# Designing a minibinder against a bacterial membrane protein

Our target is a bacterial membrane protein, with this sequence: MGIAEHFVAIPSPTPHAEAQAHGATGVAVYWRPNCPFTMRLRAKVRRHSEQIAWVNIWEDADGAAWVRSVNDGNETVPTVLISGVAHTNPDPALVVAALAR

We start from this minibinder: SNENDDEESARIVAFAQFFGQILQRLSDPRMIEVLTELLIEIIEEMDDVNELRVLSRALMEVAKEMSPKKKKVVRKILISIAKRIRAIIAARQ

Computed backbone of the complex, before any changes:
């Protein structure tokens, strides 16, 4: 297994509004570049990456604002919307379990 | 072919440079720890001794510009690479 399989692909961005709709019944991940917690999550969910709506909050002001609204004003990432419920920096196993359903 | 090996080596060097850039900008010990453990997990899944040697050399190069604290992080990763190489070689016997 090569290094590229863990890190090379940056997810295609989903706009915040679309990600909210997707995360109402599925999974949306709000993240920023170069965040080790996000890198760990991406590695753990890599087989399910196409099922996830990915929002880069450095490129999506509405996404950043939503993250602040669920984190007491902080832009804490990753913040994961699972079936309509926001989870701040959840255990990746919880996210994997949600995607395996 | 040697061209495929050169391409993978270039990807490994680029990855080491990317890792170094991230590590250099981090001050939060929790984030440094998560990044370190992630790389160690990747190393433990690598099976190609030559790729591991390329990674080791590239990490040594990027560490030259780092603070002593961050050099210590890279040293932990280098030890993991050496341990993985020994395990692969031992398994061939």
């Amino acid at each position: 297994m090569g290094i590229a399989e863990h890190f090379v692909a940056i997810p295609s961005p989903t706009p915040h509004a679309e990600a909210q709709a997707h995360g109402a019944t599925g999974v949306a991940v709000y993240w920023r570049p170069n965040c080790p917690f996000t890198m760990r999550l991406r590695a753990k969910v890599r087989r399910h990456s196409e099922q996830i709506a990915w929002v880069n909050i450095w490129e999506d002001a509405d996404g950043a604002a939503w993250v602040r609204s669920v984190n007491d004003g902080n832009e804490t990432v990753p913040t994961v919307l699972i079936s309509g419920v926001a989870h701040t920096n959840p255990d990746p196993a919880l996210v994997v379990a949600a995607l395996a359903r | 072919s040697n061209e495929n090996d050169d391409e993978e080596s270039a990807r490994i060097v680029a990855f080491a440079q990317f890792f170094g850039q991230i590590l250099q900008r981090l001050s939060d010990p929790r984030m440094i720890e998560v990044l370190t453990e992630l790389l160690i997990e990747i190393i433990e899944e690598m099976d190609d001794v030559n790729e591991l040697r390329v990674l080791s050399r590239a990490l040594m190069e990027v560490a030259k510009e780092m603070s002593p604290k961050k050099k210590k992080v890279v040293r932990k990763i280098l030890i993991s690479i050496a341990k993985r190489i020994r395990a692969i070689i031992a398994a061939r016997q």

Every structure and binding effect here is computed rather than measured, so however plausible, each remains a prediction.

## Around the target's Met39 and Asn34

Our first round makes three substitutions in the binder: I12V, I22R and D47S. In helix 1, Ile12 rests on the target's Ile3, and Ile22 on its Asn34 and Met39, while the binder's loop residue Asp47 grazes target Met1. Owing to this trio, the complex is predicted to weaken greatly, so we keep the starting design. No reliable bound arrangement emerges. Putting a charge into the packed site at position 22 is a plausible cause, but we cannot separate it from the other changes.

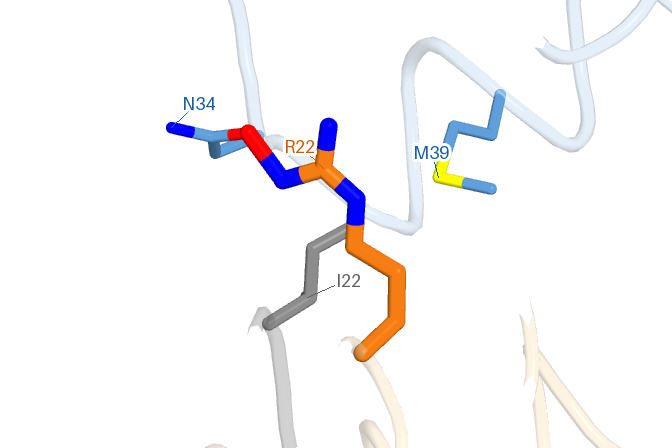
I22R beside target Asn34 and Met39, with the old side chain in gray, the new one in orange and the target's residues in blue. Here and below, any dashes link polar atoms that lie close in one sampled model; some don't hold up in repeat predictions, and the text doesn't count them.

Next comes L38Y, in helix 2, where the leucine lies against the target's Phe7, Met39 and Arg40. We evaluate its effect on binding, and the computed call is unfavorable. Tyrosine keeps target Met39 and Arg40 and trades Phe7 for Ala43, while binder Glu37 gains a salt bridge to that arginine. The ring may be too bulky to sit well here, and we keep leucine.

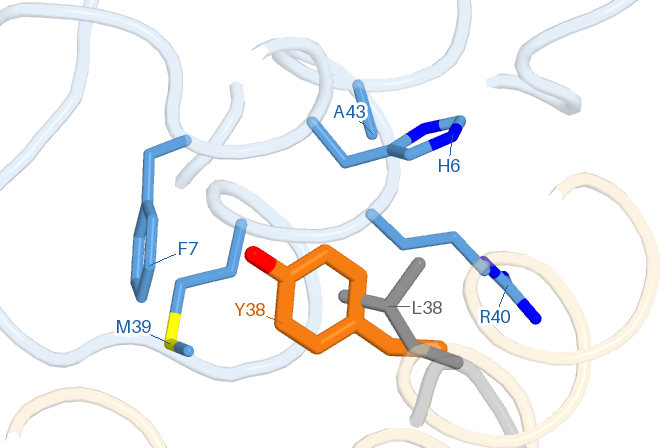
L38Y among target His6, Phe7, Met39, Arg40 and Ala43.

What about L38P, which replaces the same leucine with its same three partners? With proline present, the binder's hold is expected to stay about the same. Proline touches only target Arg40, but binder Phe15 now reaches target Val8, binder Phe18 settles on target Asn34, and binder Glu37 pairs with target Lys44. Those gains may offset the lost packing. We stay with the starting design.

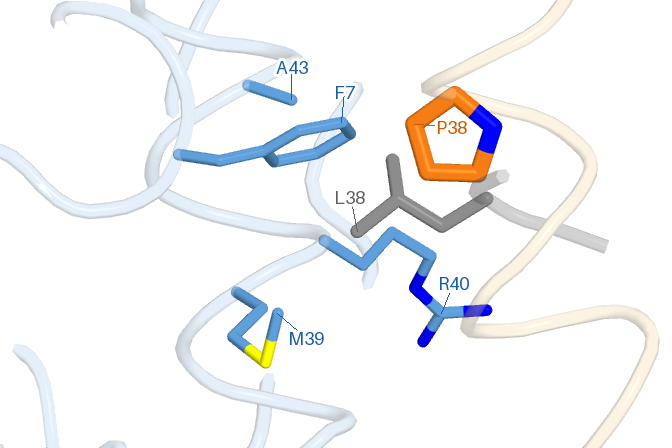
L38P with target Phe7, Met39, Arg40 and Ala43.

Back on helix 1, F18K replaces a ring that only skims the target's Asn34 and Met39. The predicted affinity conferred by F18K exceeds that of the best design so far. Lysine donates a hydrogen bond to target Asn34, and that polar loop residue probably suits an amino group better than a loosely placed aromatic ring. We carry F18K forward.

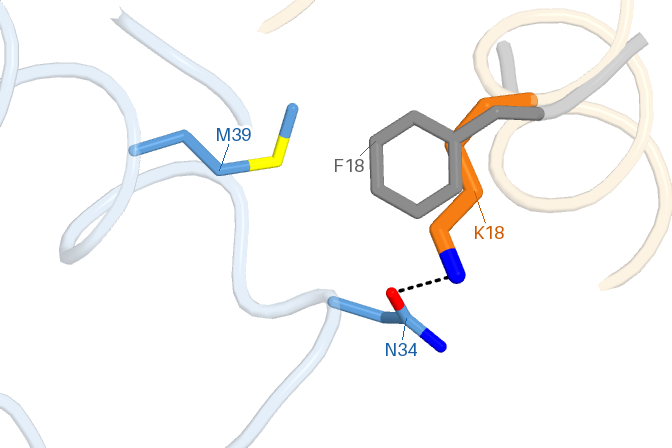
F18K next to target Asn34 and Met39.

## The binder's second helix and its flanking loops

R30Q changes an arginine early in helix 2 that makes only glancing contact with the target's Phe37. With R30Q, the modelled complex stays about as stable as before. Glutamine does lie against that ring, but the extra contact apparently adds little, and we leave it behind.

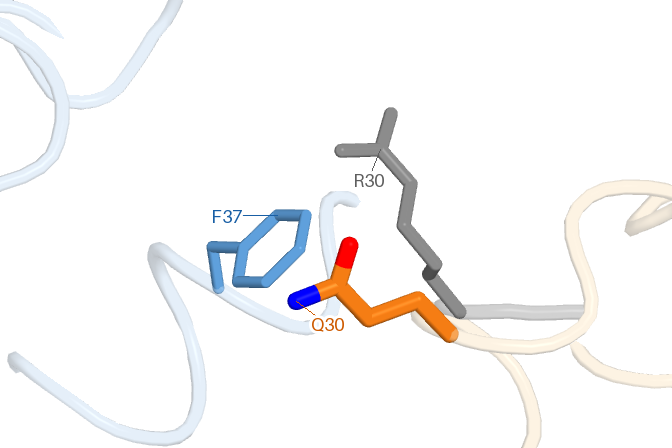
R30Q beside target Phe37.

Now we take L26M, L38Q and I42A together. The binder's loop residue Leu26 covers target Pro36, its Leu38 meets target Phe7, Met39 and Arg40, and its Ile42 meets target Ile3 and Phe7. The predicted effect on binding is strongly unfavorable, and we drop all three. The binder cannot be placed with confidence, so we have no new contacts to read. Making one hydrophobic side chain polar while shortening another probably strips the binding face, although no single substitution can take the blame.

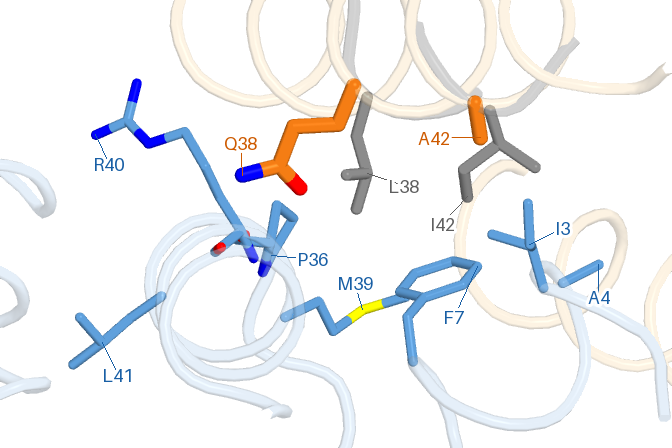
L38Q and I42A laid onto the earlier design's pose, near target Ile3, Phe7, Met39 and Arg40.

D48N sits in the loop after helix 2, where the aspartate has no lasting contact with the target. With D48N present, the binder's grip is predicted to hold much as it is. Asparagine finds no partner either, so this charge seems to matter little, and we keep aspartate.

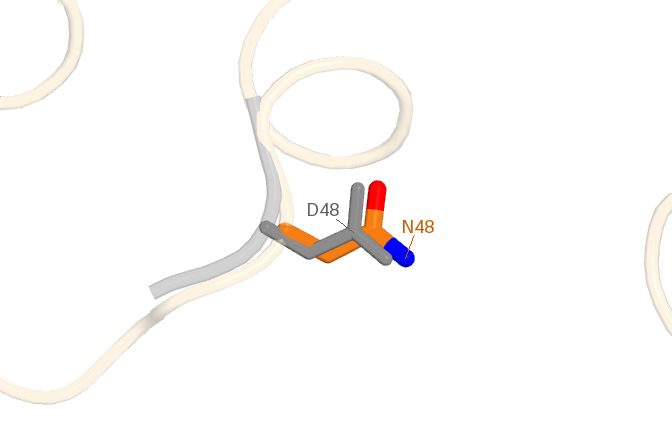
D48N, with no target residue near enough to be drawn.

## The target's Phe7 and Phe37 patches

F15Y adds a hydroxyl to a helix 1 ring that, in the best design so far, touches the target's Ala4, Phe7 and Val8. The computed affinity with F15Y exceeds that of its parent. Tyrosine keeps target Ala4 and Phe7 and exchanges Val8 for Ile3. It may seat better on this hydrophobic helix, though we see no hydrogen bond to explain the gain. We adopt it.

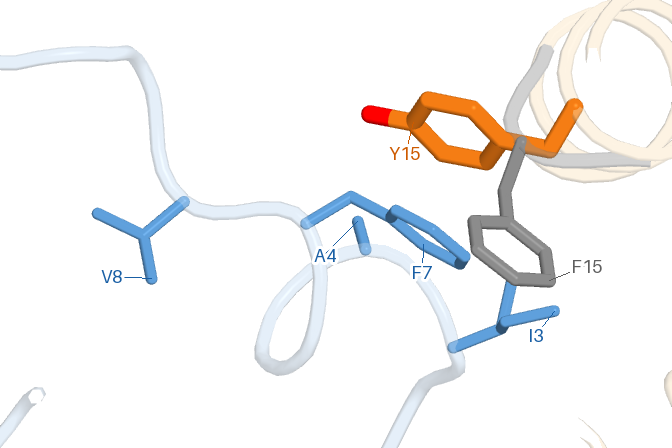
F15Y against target Ile3, Ala4, Phe7 and Val8.

The next round combines Y15A, R30E and M31E. The binder's Tyr15 lies on target Ile3, Ala4 and Phe7, its Arg30 brushes target Phe37, and its Met31 rests on target Pro36 and Phe37. Owing to these substitutions, the modelled complex strengthens, and all three go forward.

Look at what the new binder residues do. Ala15, small as it is, still reaches target Ile3 and Phe7. Glu30 leans on target Phe37. Glu31 keeps both of methionine's partners and adds a salt bridge to target Arg32. Glutamate can pack with its methylene groups while its tip pairs with a positive charge, which is an attractive explanation, but this round cannot tell us which substitution earns the gain.

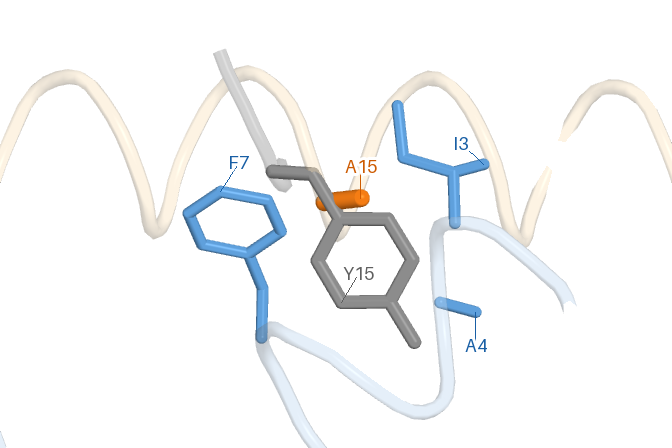
Y15A facing target Ile3, Ala4 and Phe7.

## Helix 2 opposite the target's Arg40

V34R replaces a valine nestled among the target's Pro36, Phe37 and Arg40. We assess it for binding, and the computed call is strongly unfavorable. The new arginine still touches the proline and phenylalanine, but brings its positive charge close to target Arg40. Repulsion and added bulk probably outweigh the salt bridges that binder Glu37 and Glu41 now make with that residue. Valine stays.

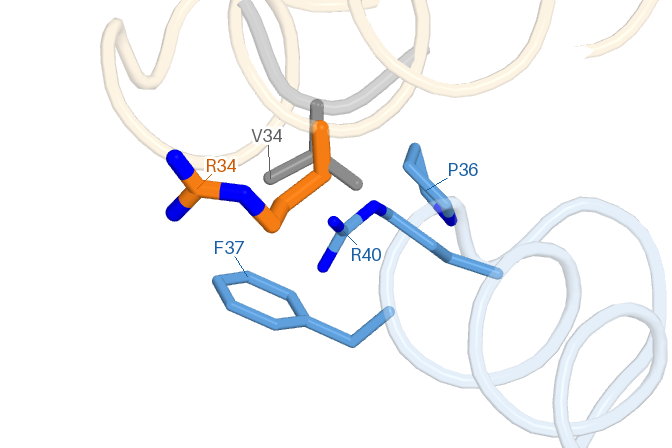
V34R among target Pro36, Phe37 and Arg40.

Now consider E31L, L38F and L39V. The binder's Glu31 pairs with target Arg32 and touches target Pro36 and Phe37. Its Leu38 currently rests on target Met39, and its Leu39 on target Ile3 and Phe7. Provided all three substitutions are present, the binder's hold is expected to loosen sharply, so none is kept. Leucine at 31 retains only target Pro36, phenylalanine at 38 moves to target His6 and Ala43, and binder Val39 and Ala15 both miss target Ile3. The lost salt bridge and the disturbed packing could each contribute.

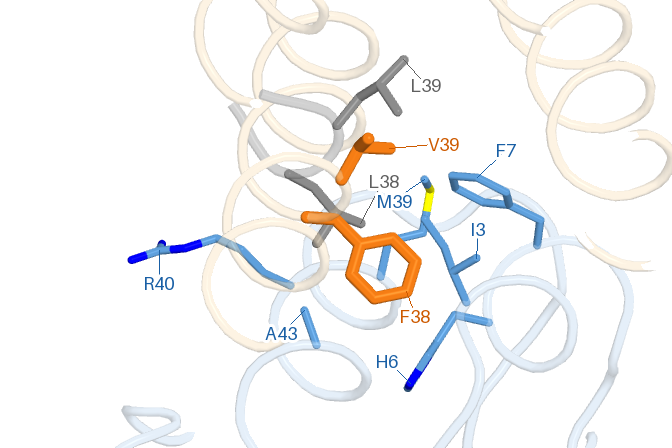
L38F and L39V with target Ile3, His6, Phe7, Met39, Arg40 and Ala43.

V34M returns us to the valine on the target's Pro36, Phe37 and Arg40. The predicted affinity conferred by V34M trails that of the best design so far. Methionine keeps all three partners, and binder Glu41 gains a salt bridge to target Arg40, so the contacts do not explain the loss. Taken with V34R, it suggests that this site prefers a compact side chain, and we keep valine.

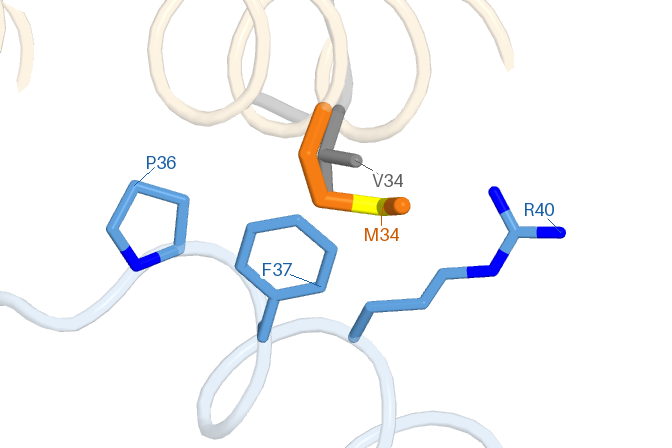
V34M against target Pro36, Phe37 and Arg40.

## Along the target's N-terminal helix

Here we combine K18H, E30L and I42N. The binder's Lys18 touches target Phe7 and hydrogen-bonds to target Asn34, its Glu30 lies on target Phe37, and its Ile42 meets target Ile3 and His6. Owing to this set, the complex is predicted to weaken greatly, and we discard it.

Yet histidine keeps lysine's contacts and adds a hydrogen bond to the backbone of target Phe7, while asparagine keeps isoleucine's and adds one to target His6. Only the leucine at 30 pulls away from its partner. These contacts hardly account for so large a drop. Perhaps taking asparagine out of water costs more than its hydrogen bond repays.

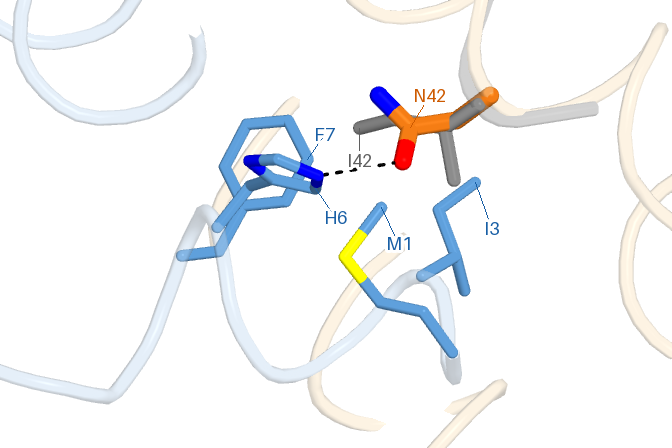
I42N near target Met1, Ile3, His6 and Phe7.

A15L enlarges the alanine that touches the target's Ile3 and Phe7. Evaluated for binding, it draws an unfavorable prediction, so alanine stays. Leucine reaches only Phe7, and the surrounding contacts shift. Binder Leu38 and Ile42 gain target Phe7 as binder Leu39 loses it, and binder Glu45 gains target Ile3 as binder Leu55 loses it. Since tyrosine does well here in an earlier design, shape and context seem likelier causes than size alone.

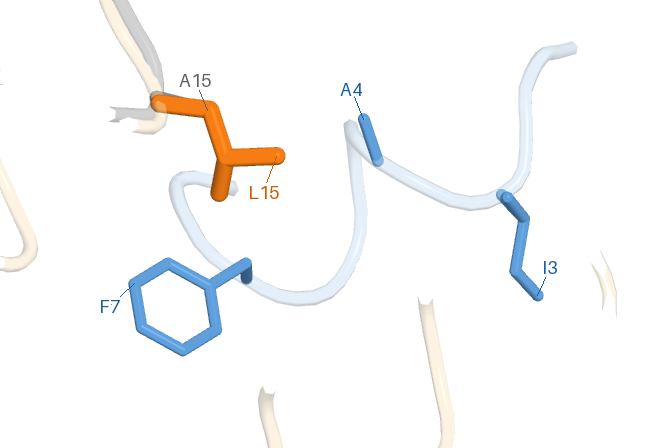
A15L beside target Ile3, Ala4 and Phe7.

R11L, M46E and S80A come as a group. The binder's Arg11, in helix 1, rests on target Ala4, while its loop residue Met46 and its helix 4 residue Ser80 have no consistent target partner. With these in place, the modelled hold stays about the same. Leucine only grazes target Ala4, which binder Ala15 picks up. Glutamate skims target Met1 and Ile3, and position 80 remains out of contact. These sites appear peripheral, and we keep none of the changes.

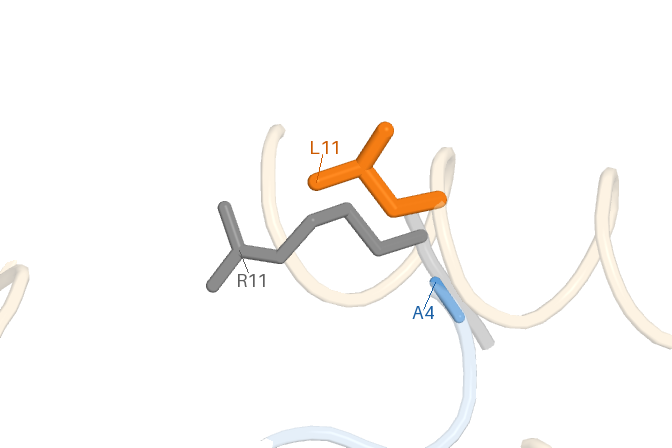
R11L next to target Ala4.

A15I puts a β-branched side chain in place of the alanine on the target's Ile3 and Phe7. The computed affinity conferred by A15I roughly equals that of the best design so far, and we retain alanine. Like leucine, isoleucine touches only Phe7, and again binder Leu39 loses target Phe7 and binder Leu55 loses target Ile3. Binder Ile42 trades target His6 for Ala4 and Phe7. That may compensate, but the contacts do not clearly tell us why the two isomers differ.

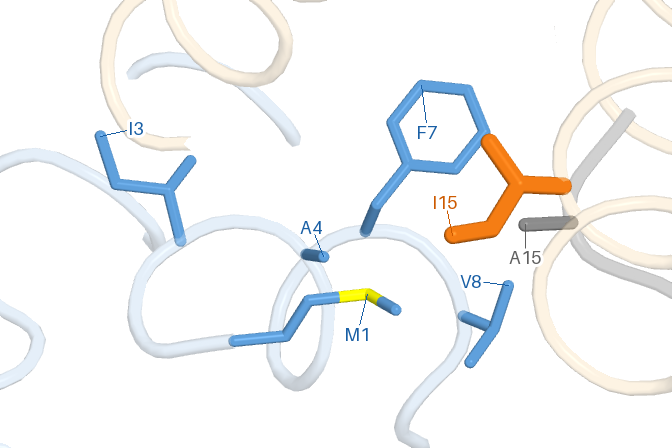
A15I with target Met1, Ile3, Ala4, Phe7 and Val8.

Now take F19W, L26D and E41A. The binder's Phe19 lies against target Phe7, its Leu26 covers target Pro36, and its Glu41 forms a salt bridge with target Lys44. Owing to these three, the predicted complex weakens greatly, and we set them aside. Tryptophan stays on target Phe7, though binder Ala15 loses that contact. Aspartate scarcely reaches the proline, and alanine cannot make the salt bridge. Losing a hydrophobic contact and a charge pair together is a likely cause, and the larger ring may add to it.

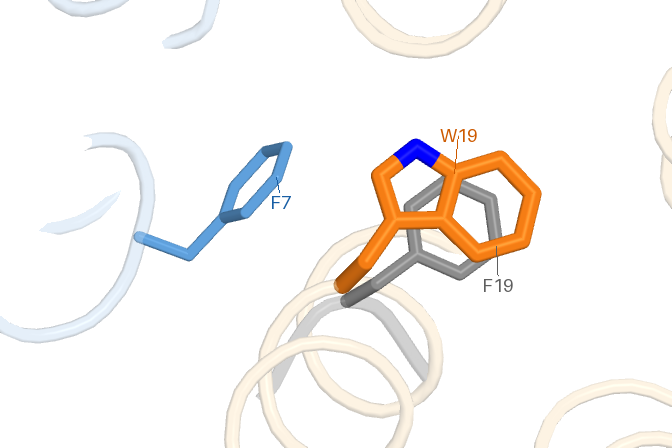
F19W beside target Phe7.

## The whole interface

The best design overall carries F15A, F18K, R30E and M31E relative to the start, and it is predicted to bind far better.

Here is its sequence: SNENDDEESARIVAAAQKFGQILQRLSDPEEIEVLTELLIEIIEEMDDVNELRVLSRALMEVAKEMSPKKKKVVRKILISIAKRIRAIIAARQ

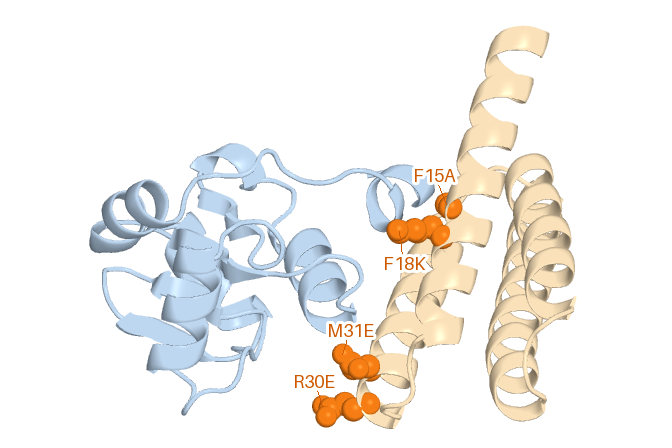
The whole final complex, with the target in pale blue, the binder in pale orange and the side chains that differ from the start as orange spheres.

So what does this target want? The predictions favor a hydrophobic face spanning two patches. The binder's Ala15, Phe19, Leu39, Ile42 and Leu55 cover the patch formed by the target's Ile3, His6 and Phe7. The binder's Ile22, Leu26, Val34, Leu35 and Leu38 cover the one formed by the target's Pro36, Phe37 and Met39.

Around that face, they favor matched polar partners: binder Lys18 for target Asn34, binder Glu31 for target Arg32, and binder Glu41 for target Lys44. Of these, only the lysine at 18 is tested on its own.

They also favor compact valine at binder position 34 over longer side chains, especially a positive one beside target Arg40. They argue against an aromatic ring at 38 and leucine at 15 and, less certainly because the evidence comes from combined substitutions, against charged or polar residues at 22, 26 and 42.